# Nanobody recognition of a Vibrio helix-turn-helix regulator

The target is a helix-turn-helix transcriptional regulator from Vibrio parahaemolyticus, possibly a single domain of it: MELSKPTKLLATGKVLELLGVSRSSLDKLGQDGKFPKPLRVVKNRNSWPDSEVRMMILVFSSDASDDVIKSKVKEIEEARKGLI

The starting binder is a nanobody, numbered sequentially along its chain: QVQLVETGGGLVQTGGSLRLSCKASGRTSSIVAAGWFRQAPGKERDFVAKIHRKLGITTYADSVKGRFTISRDNASNMVYLLMNNLKPEDTAVYYCAAVVSALTLSLTLENVNYWGQGTQVTVSS

Backbone model:
Amino acid sequence: MELSKPTKLLATGKVLELLGVSRSSLDKLGQDGKFPKPLRVVKNRNSWPDSEVRMMILVFSSDASDDVIKSKVKEIEEARKGLI
Amino acid sequence: QVQLVETGGGLVQTGGSLRLSCKASGRTSSIVAAGWFRQAPGKERDFVAKIHRKLGITTYADSVKGRFTISRDNASNMVYLLMNNLKPEDTAVYYCAAVVSALTLSLTLENVNYWGQGTQVTVSS
């Protein structure tokens, strides 16, 4: 059994605003493994946990290499499996 | 703290080109996004272009797409704005801007942490 915290989910529009990118740029980041895949908790809606978006902003604000960015994304996506 | 200094402004004929440069100094590793705004006389300061420091993703105002190119050289702490096919409506003071916040990568008037002093660009008919 896993104790969950309330998780705020961010819609695509809010994620685009926080990252300062276009939808196509966000899609490209995801395709390149540089941003976590969205959750589809609600049909036809992409969402991301607020904590994951904040972590990625910190990573993008650092001197992390592309390899470190991709590794962090894999780590984030693996941690989701522990929660579900 | 970060200091930004613009160079490269001046007078140019319609259809001409200029390259603006912005040199960042100080705690430049804290910059997450940088770019350019401009202010025409009697107008609000408007967004022109931005570039992410790490990601290299660029965004342009619609009025300059296809004519202006933003680029960066992180090793020299430079941000450039190449302005081609200049029009009289591009006449303005151009400001370099930087964001150092870890909360957002957006470059907006509300989020800019550091401004340069501005450089005048005048495009004559």
């Amino acid at each position: 059994m896993e104790l969950s915290k309330p998780t705020k989910l961010l819609a695509t529009g809010k994620v685009l605003e926080l990252l300062g990118v276009s939808r196509s740029s966000l899609d490209k980041l995801g395709q390149d493994g540089k941003f976590p895949k969205p959750l589809r908790v609600v049909k036809n809606r992409n969402s991301w946990p607020d904590s994951e978006v904040r972590m990625m902003i910190l990573v993008f604000s650092s001197d992390a290499s592309d390899d470190v960015i991709k590794s962090k994304v894999k780590e984030i996506e693996e941690a989701r499996k522990g929660l579900i | 703290q970060v200091q930004l200094v613009e160079t490269g402004g001046g007078l140019v004929q319609t259809g001409g080109s200029l390259r603006l440069s912005c040199k960042a100094s100080g705690r430049t590793s804290s910059i997450v996004a940088a770019g350019w705004f401009r202010q025409a006389p009697g107008k609000e300061r408007d967004f022109v272009a931005k570039i992410h420091r790490k990601l290299g993703i660029t965004t342009y105002a619609d009025s300059v797409k296809g004519r202006f190119t933003i680029s960066r050289d992180n090793a020299s702490n430079m941000v450039y704005l190449l302005m081609n096919n200049l029009k009289p409506e591009d006449t303005a003071v151009y400001y370099c801007a930087a964001v150092v916040s870890a909360l957002t990568l957006s470059l907006t008037l509300e989020n800019v942490n550091y401004w340069g002093q501005g450089t005048q660009v005048t495009v004559s008919s």

All structures here are modeled, and every effect on binding is a prediction drawn from them, not a measurement.

## 1. S101I

Carrying S101I, the binder is predicted to bind far worse than the running best, which at this point is the starting design. The serine, in CDR3, only grazes target S61. With the larger, branched isoleucine, the complex has no reliable modeled arrangement, so there are no new contacts to explain the loss. The starting design stays.

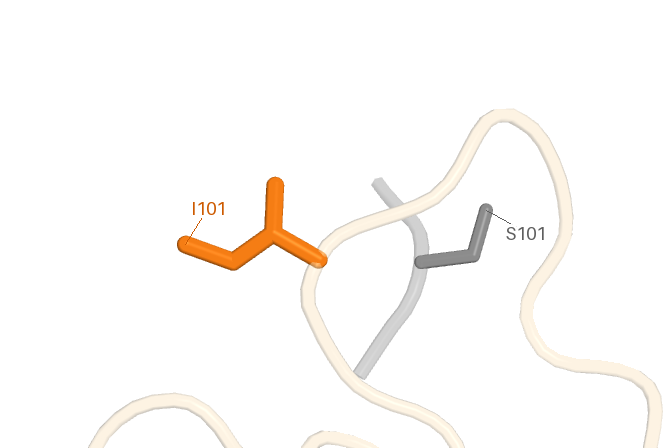
The site of S101I, with no target residue near enough to draw; close-ups show the old side chain in gray, the new one in orange and target residues in blue. In every panel, a dashed line is a polar contact in that particular model; the text follows the consensus of the predictions, so the two can differ.

## 2. L105Y

The predicted verdict on L105Y is much weaker binding. The binder's L105, in CDR3, forms a backbone-to-backbone hydrogen bond with target L18 and rests its side chain against target L19, I57 and F60. The tyrosine variant cannot be placed on the target with confidence. This hydrophobic patch probably suits a compact aliphatic group better than a long, hydroxyl-tipped ring. Leucine is retained.

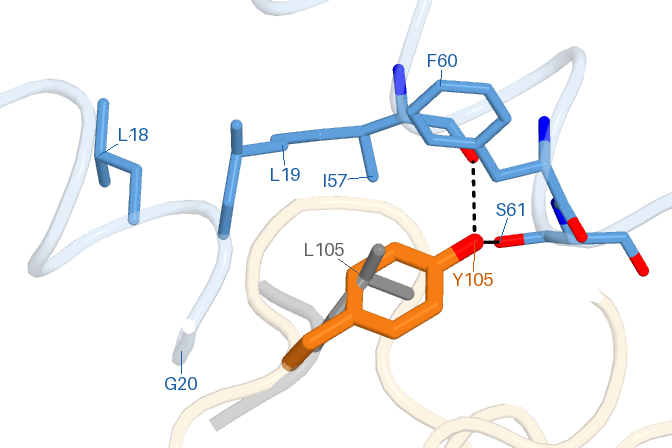
L105Y among target L18, L19, I57 and F60.

## 3. L55I

After L55I, the predicted affinity for the target is lower. Both isomers pack against target F60 from CDR2, but in the variant the binder's neighboring K54 loses its own contact with F60. Isoleucine branches closer to the backbone, which may nudge the loop enough to displace the lysine. The mutation is dropped.

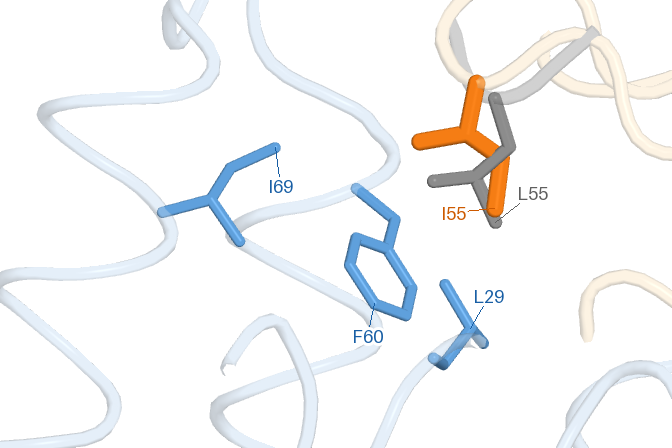
L55I beside target L29, F60 and I69.

## 4. V32T+H52Q+S106N

With V32T+H52Q+S106N in place, predicted binding rises. In CDR1, T32 lies against target S61 as the valine does, and in CDR2, Q52 preserves the histidine's hydrogen bond to the backbone of target L19. In CDR3, N106 keeps the serine's hydrogen bond to the backbone of target E17 and adds packing against target E17 and G20.

A longer polar side chain that covers more surface while still bonding is a plausible source of the gain, although the mutations arrive together and none can be credited alone. This variant becomes the running best.

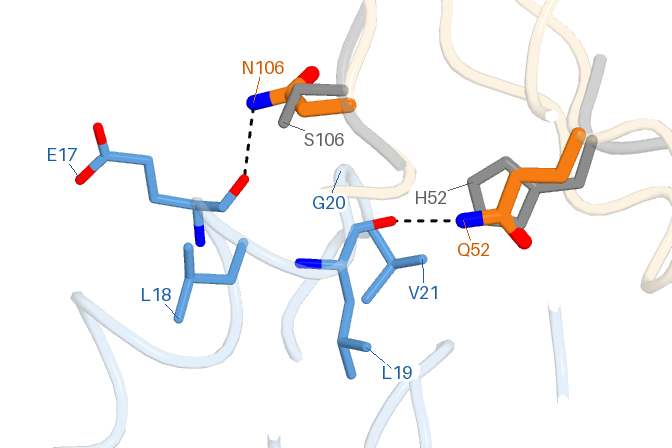
S106N and H52Q along the target stretch from E17 to V21.

## 5. Q52V+I57M+A102S

Carrying Q52V+I57M+A102S, the binder is expected to bind less well than the running best. Valine has no polar side-chain group, and position 52 loses both its hydrogen bond to target L19 and any steady contact. At the binder's position 57, in CDR2, methionine still meets target V21 and L29 but gives up the isoleucine's contact with target S25. Position 102, in CDR3, skims target I57 and L58 as either alanine or serine. The CDR2 losses are the likelier cause, and the variant is set aside.

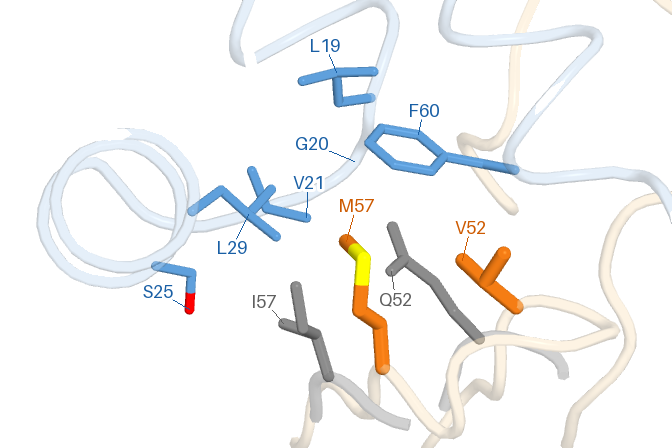
I57M and Q52V near target L19, V21, S25 and L29.

## 6. S101I+L103Y+N113A

For S101I+L103Y+N113A, the computed verdict is much weaker binding. In CDR3, I101 now packs against target S61, and Y103 settles on target L18, which the leucine only brushes. The binder's T104 also gains packing on L18, while position 113 has no steady contact before or after.

Elsewhere, the binder's R53 loses its salt bridge with target D63, and N106 stops packing on target E17. The broken charge pair may outweigh the added packing, though it cannot be traced to one mutation. The running best is unchanged.

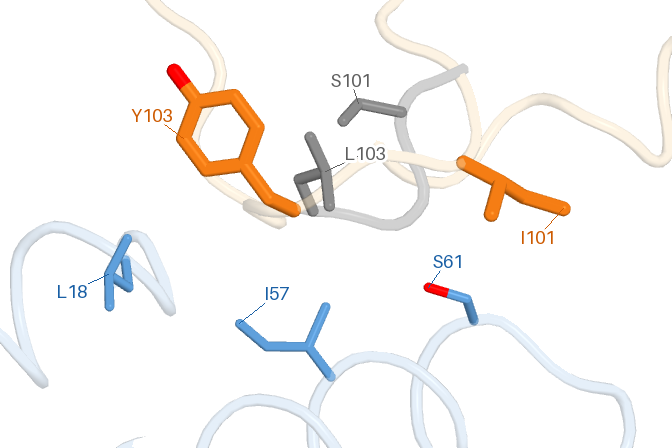
L103Y and S101I with target L18, I57 and S61.

## 7. S101I

After S101I alone, this time on the design from variant 4, the predicted affinity is far lower. The serine's faint contact with target S61 again gives way to a complex that cannot be modeled reliably. Isoleucine by itself has now fared poorly in both backgrounds, and it is not kept.

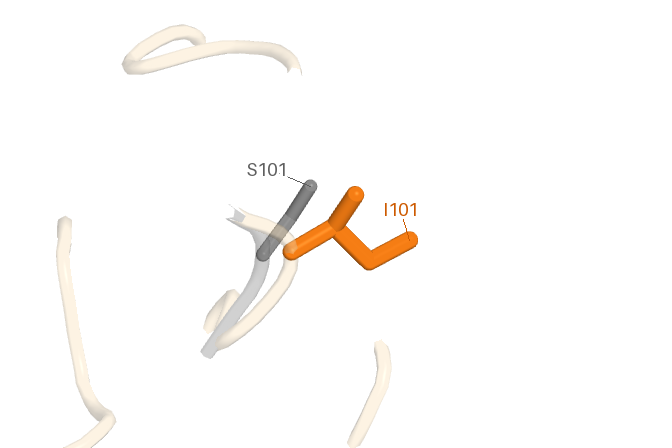
The site of S101I, with no target residue close enough to appear.

## 8. L103Y

With L103Y in place, predicted binding stays about level. Like the leucine, the tyrosine makes only glancing contact with target L18 and I57, without the firmer packing seen in variant 6. The position appears to have room for a ring but to gain nothing from it alone. Variant 4 remains the running best.

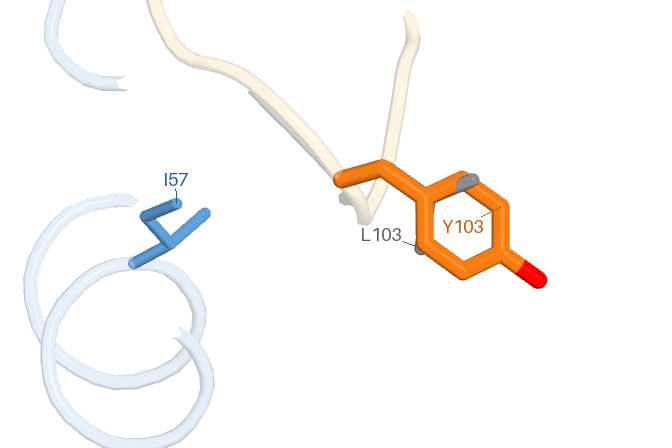
L103Y next to target I57.

## 9. S101I+A102S+L103Y

Carrying S101I+A102S+L103Y, the binder is predicted to bind better than the running best. I101 packs against target S61, and both Y103 and T104 pack against target L18. S102 still brushes target I57 but no longer L58. The binder's N106 loses its packing on target E17, while the salt bridge from R53 to target D63 survives.

On their own, S101I is strongly unfavorable and L103Y is neutral, so these neighbors seem to act together, perhaps by reshaping CDR3. Variant 6 shares both mutations, but it differs at position 113 as well as 102, so the comparison does not isolate the serine. All three mutations are carried forward.

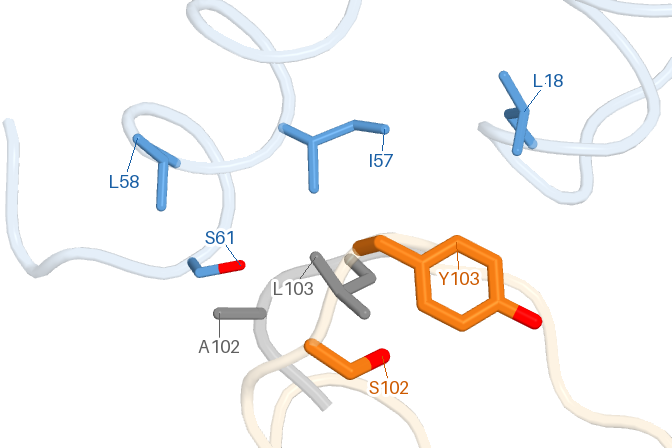
L103Y and A102S facing target L18, I57, L58 and S61.

## 10. K54H

The verdict on K54H is a large fall in predicted binding. The lysine, in CDR2, lies against target F60 and A64 and hydrogen-bonds to the backbone of A64. Histidine exchanges these for packing on target S61, S62 and D63, with hydrogen bonds to D63 and to the backbones of S61 and S62.

The new contacts look ample and do not by themselves explain the result. Lysine's long hydrocarbon stem may suit F60 better, and its positive charge may help near the acidic D63. Lysine stays.

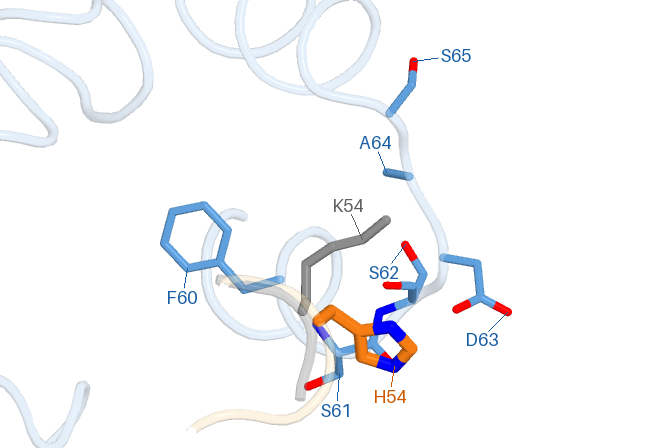
K54H against the target segment from F60 to S65.

## 11. V99L

After V99L, the predicted affinity for the target is higher. Neither residue at this CDR3 position makes steady contact with the target. Elsewhere, the binder's N106 regains its packing on target E17, and K50 loses a hydrogen bond to the backbone of target G20.

Here the gain belongs to a single mutation, and it is presumably indirect: leucine may support the loop differently from within the binder. This variant is the new running best.

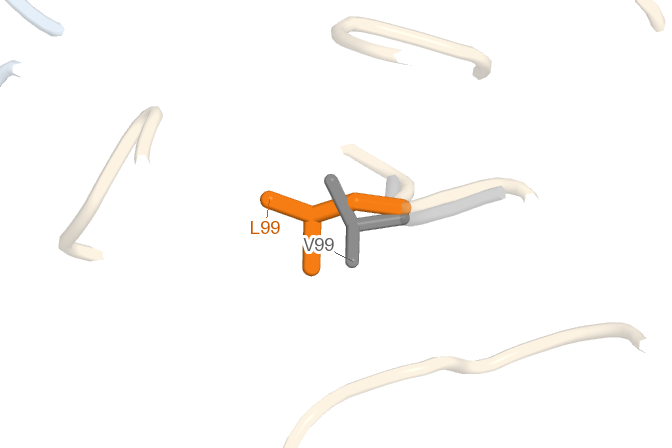
The site of V99L, with no target residue within drawing range.

## 12. T104S+L105M+N106R

With T104S+L105M+N106R in place, predicted binding falls sharply. In the running best, these consecutive CDR3 residues hydrogen-bond to the backbone of target E17 and L18, and L105 fills the hydrophobic patch. The variant removes a methyl group, substitutes a more flexible chain for leucine and introduces a long, charged arginine. No dependable complex emerges, so the damage cannot be apportioned, and none of the mutations is kept.

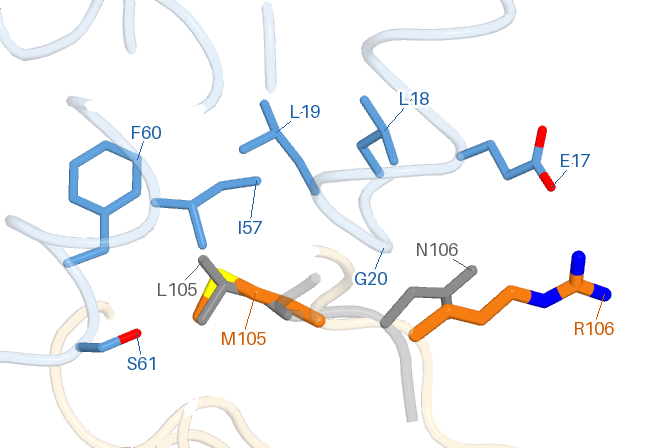
L105M and N106R near target E17, L18, L19, I57 and F60.

## 13. T32V+N106G+L107M

Carrying T32V+N106G+L107M, the binder is expected to bind far worse than the running best. Position 32 still meets target S61, and position 107, in CDR3, has no steady contact either way. G106 loses the asparagine's hydrogen bond and packing, and merely skims the target from E17 to G20. The binder's L105 also slips off target I57.

Removing the side chain at 106 may loosen this whole stretch of CDR3. The hydrogen bond from the binder's K50 to target G20 returns but evidently does not compensate, and the variant is discarded.

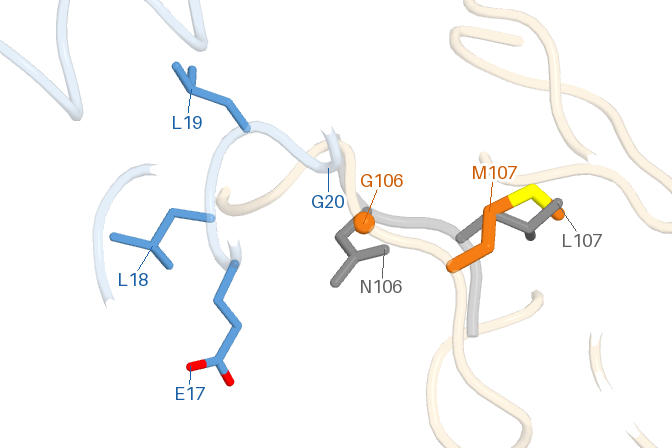
N106G and L107M beside target E17, L18, L19 and G20.

## 14. R53Y+K54I+N106T

The computed verdict on R53Y+K54I+N106T is much weaker binding, and the binder's placement becomes uncertain. Tyrosine cannot reproduce arginine's salt bridge with target D63, isoleucine lacks the reach and charge of the lysine at target F60 and A64, and threonine is shorter than the asparagine at target E17. Losing the positive charges from CDR2 is a reasonable suspect, though it is not tested separately. The running best stands.

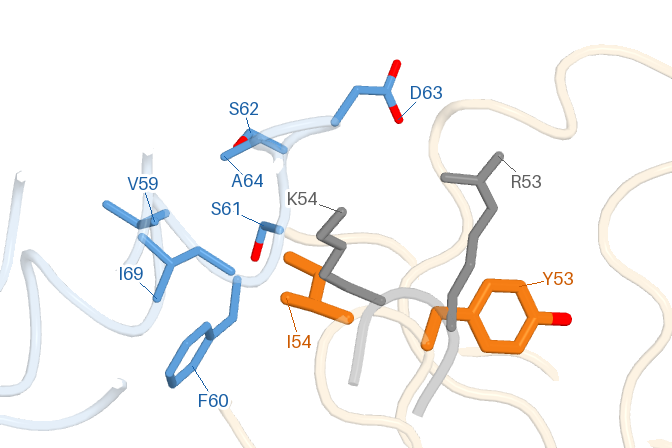
K54I and R53Y near target F60, D63 and A64, with the variant laid onto the earlier design's pose.

## 15. T32P+S102A+L105I

After T32P+S102A+L105I, the predicted affinity is far lower. P32 keeps the contact with target S61, and A102 grazes target I57 as the serine does. I105 retains the backbone hydrogen bond to target L18 and the packing on L19 and F60, but no longer reaches target I57. The binder's K54 gains packing on target A64 and I69, and N106 gains a backbone hydrogen bond to target L18.

These additions bring no net benefit. Incomplete filling of the hydrophobic patch could be responsible, as could a proline constraining CDR1 or the loss of S102. The mutations are not adopted.

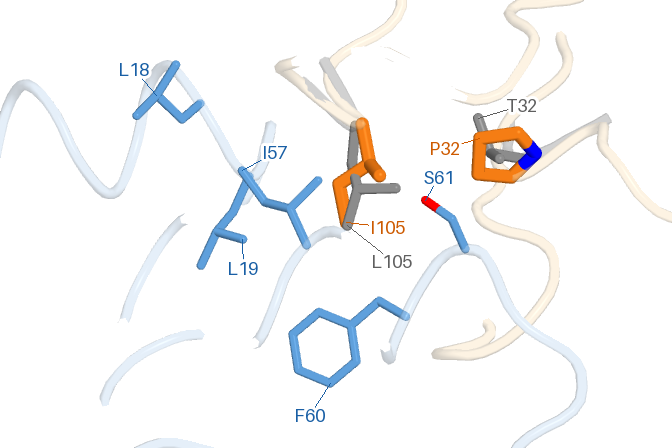
L105I and T32P with target L18, L19, I57, F60 and S61.

## 16. R53Y+S102T+L105P

With R53Y+S102T+L105P in place, predicted binding drops steeply, and the model offers no trustworthy complex. Tyrosine removes the charge that pairs with target D63, and threonine adds a branch where S102 lightly touches target I57. Proline lacks both leucine's reach and a backbone NH, so it could disturb the packing and the backbone pairing with target L18. The causes cannot be separated, and the running best is retained.

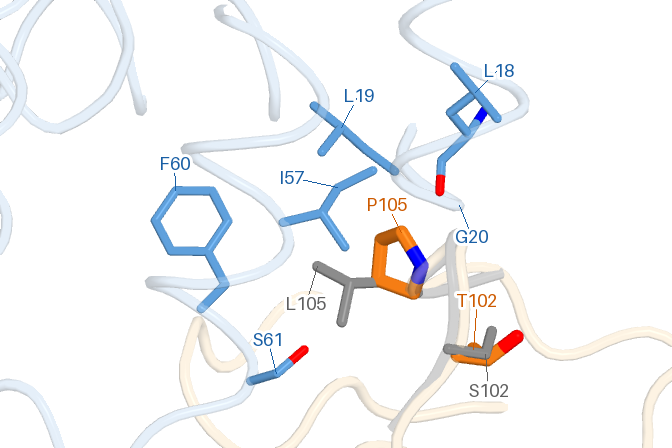
L105P and S102T near target L18, L19, I57 and F60, with the variant superimposed on the earlier design's pose.

## 17. T59Y+S102Y+Y103Q

Carrying T59Y+S102Y+Y103Q, the binder is predicted to bind much worse than the running best. In CDR2, Y59 packs against target V21 and S22, whereas the threonine only grazes target G20. Y102 makes no more than light contact with target I57, L58 and S61, and Q103 gives up the tyrosine's packing on target L18. The binder's I57 also loses contact with target S25.

The new packing seems a poor exchange for altering the CDR3 combination from variant 9. The variant is set aside.

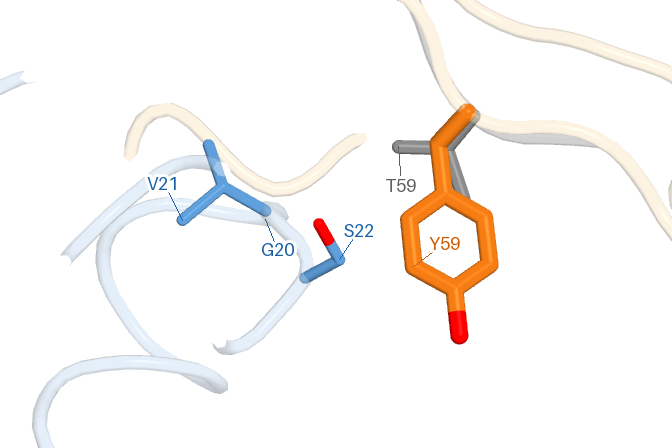
T59Y beside target G20, V21 and S22.

## 18. I101F+L105W+N106S

For I101F+L105W+N106S, the predicted verdict is much weaker binding. Large rings replace the aliphatic side chains that meet target S61 and the hydrophobic patch, while serine shortens the residue facing target E17. The binder has no well-defined position on the target. Excess bulk at 105 would agree with the L105Y result, although the other mutations may contribute. None is carried forward.

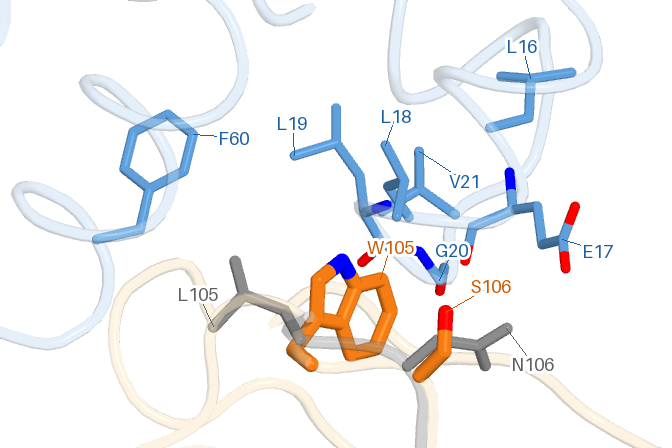
L105W and N106S near target E17, L18, L19 and F60, with the variant overlaid on the earlier design's pose.

## The overall best design

The best design is variant 11, which carries V32T+H52Q+V99L+S101I+A102S+L103Y+S106N. It is predicted to bind far better than the starting nanobody, and its interface is modeled with confidence.

Its sequence is: QVQLVETGGGLVQTGGSLRLSCKASGRTSSITAAGWFRQAPGKERDFVAKIQRKLGITTYADSVKGRFTISRDNASNMVYLLMNNLKPEDTAVYYCAALVISYTLNLTLENVNYWGQGTQVTVSS

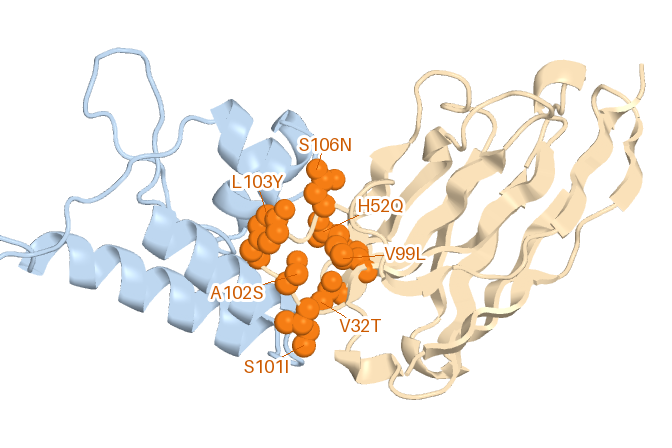
The whole final complex, with the target in pale blue, the binder in pale orange and side chains that differ from the start as orange spheres.

## What this target wants from a binder

The predictions favor a CDR3 that follows the target's backbone at the helix end formed by E17, L18 and L19. The binder's T104, L105 and N106 supply the hydrogen bonds, with asparagine also covering target E17 and G20. Position 105 appears to need leucine's shape against target L19, I57 and F60. Every variant that replaces it has much weaker predicted binding, although only tyrosine is tested alone.

In CDR2, the models favor a polar residue such as Q52 to bond with the backbone of target L19, R53 to pair with target D63, and the long, charged K54 to span target F60 and A64. The binder's L55 and I57 provide aliphatic packing, the first on target L29 and F60 and the second on target V21, S25 and L29.

Around this core, the binder's T32 and I101 meet target S61, and Y103 covers target L18. Isoleucine at 101 is favored only in the company of S102 and Y103, and leucine at 99 helps without steady contact of its own. The predictions argue against bulky rings at 105, isoleucine at 55, removing the side chain at 106, and giving up the positive charges at 53 and 54, even when a replacement brings new contacts.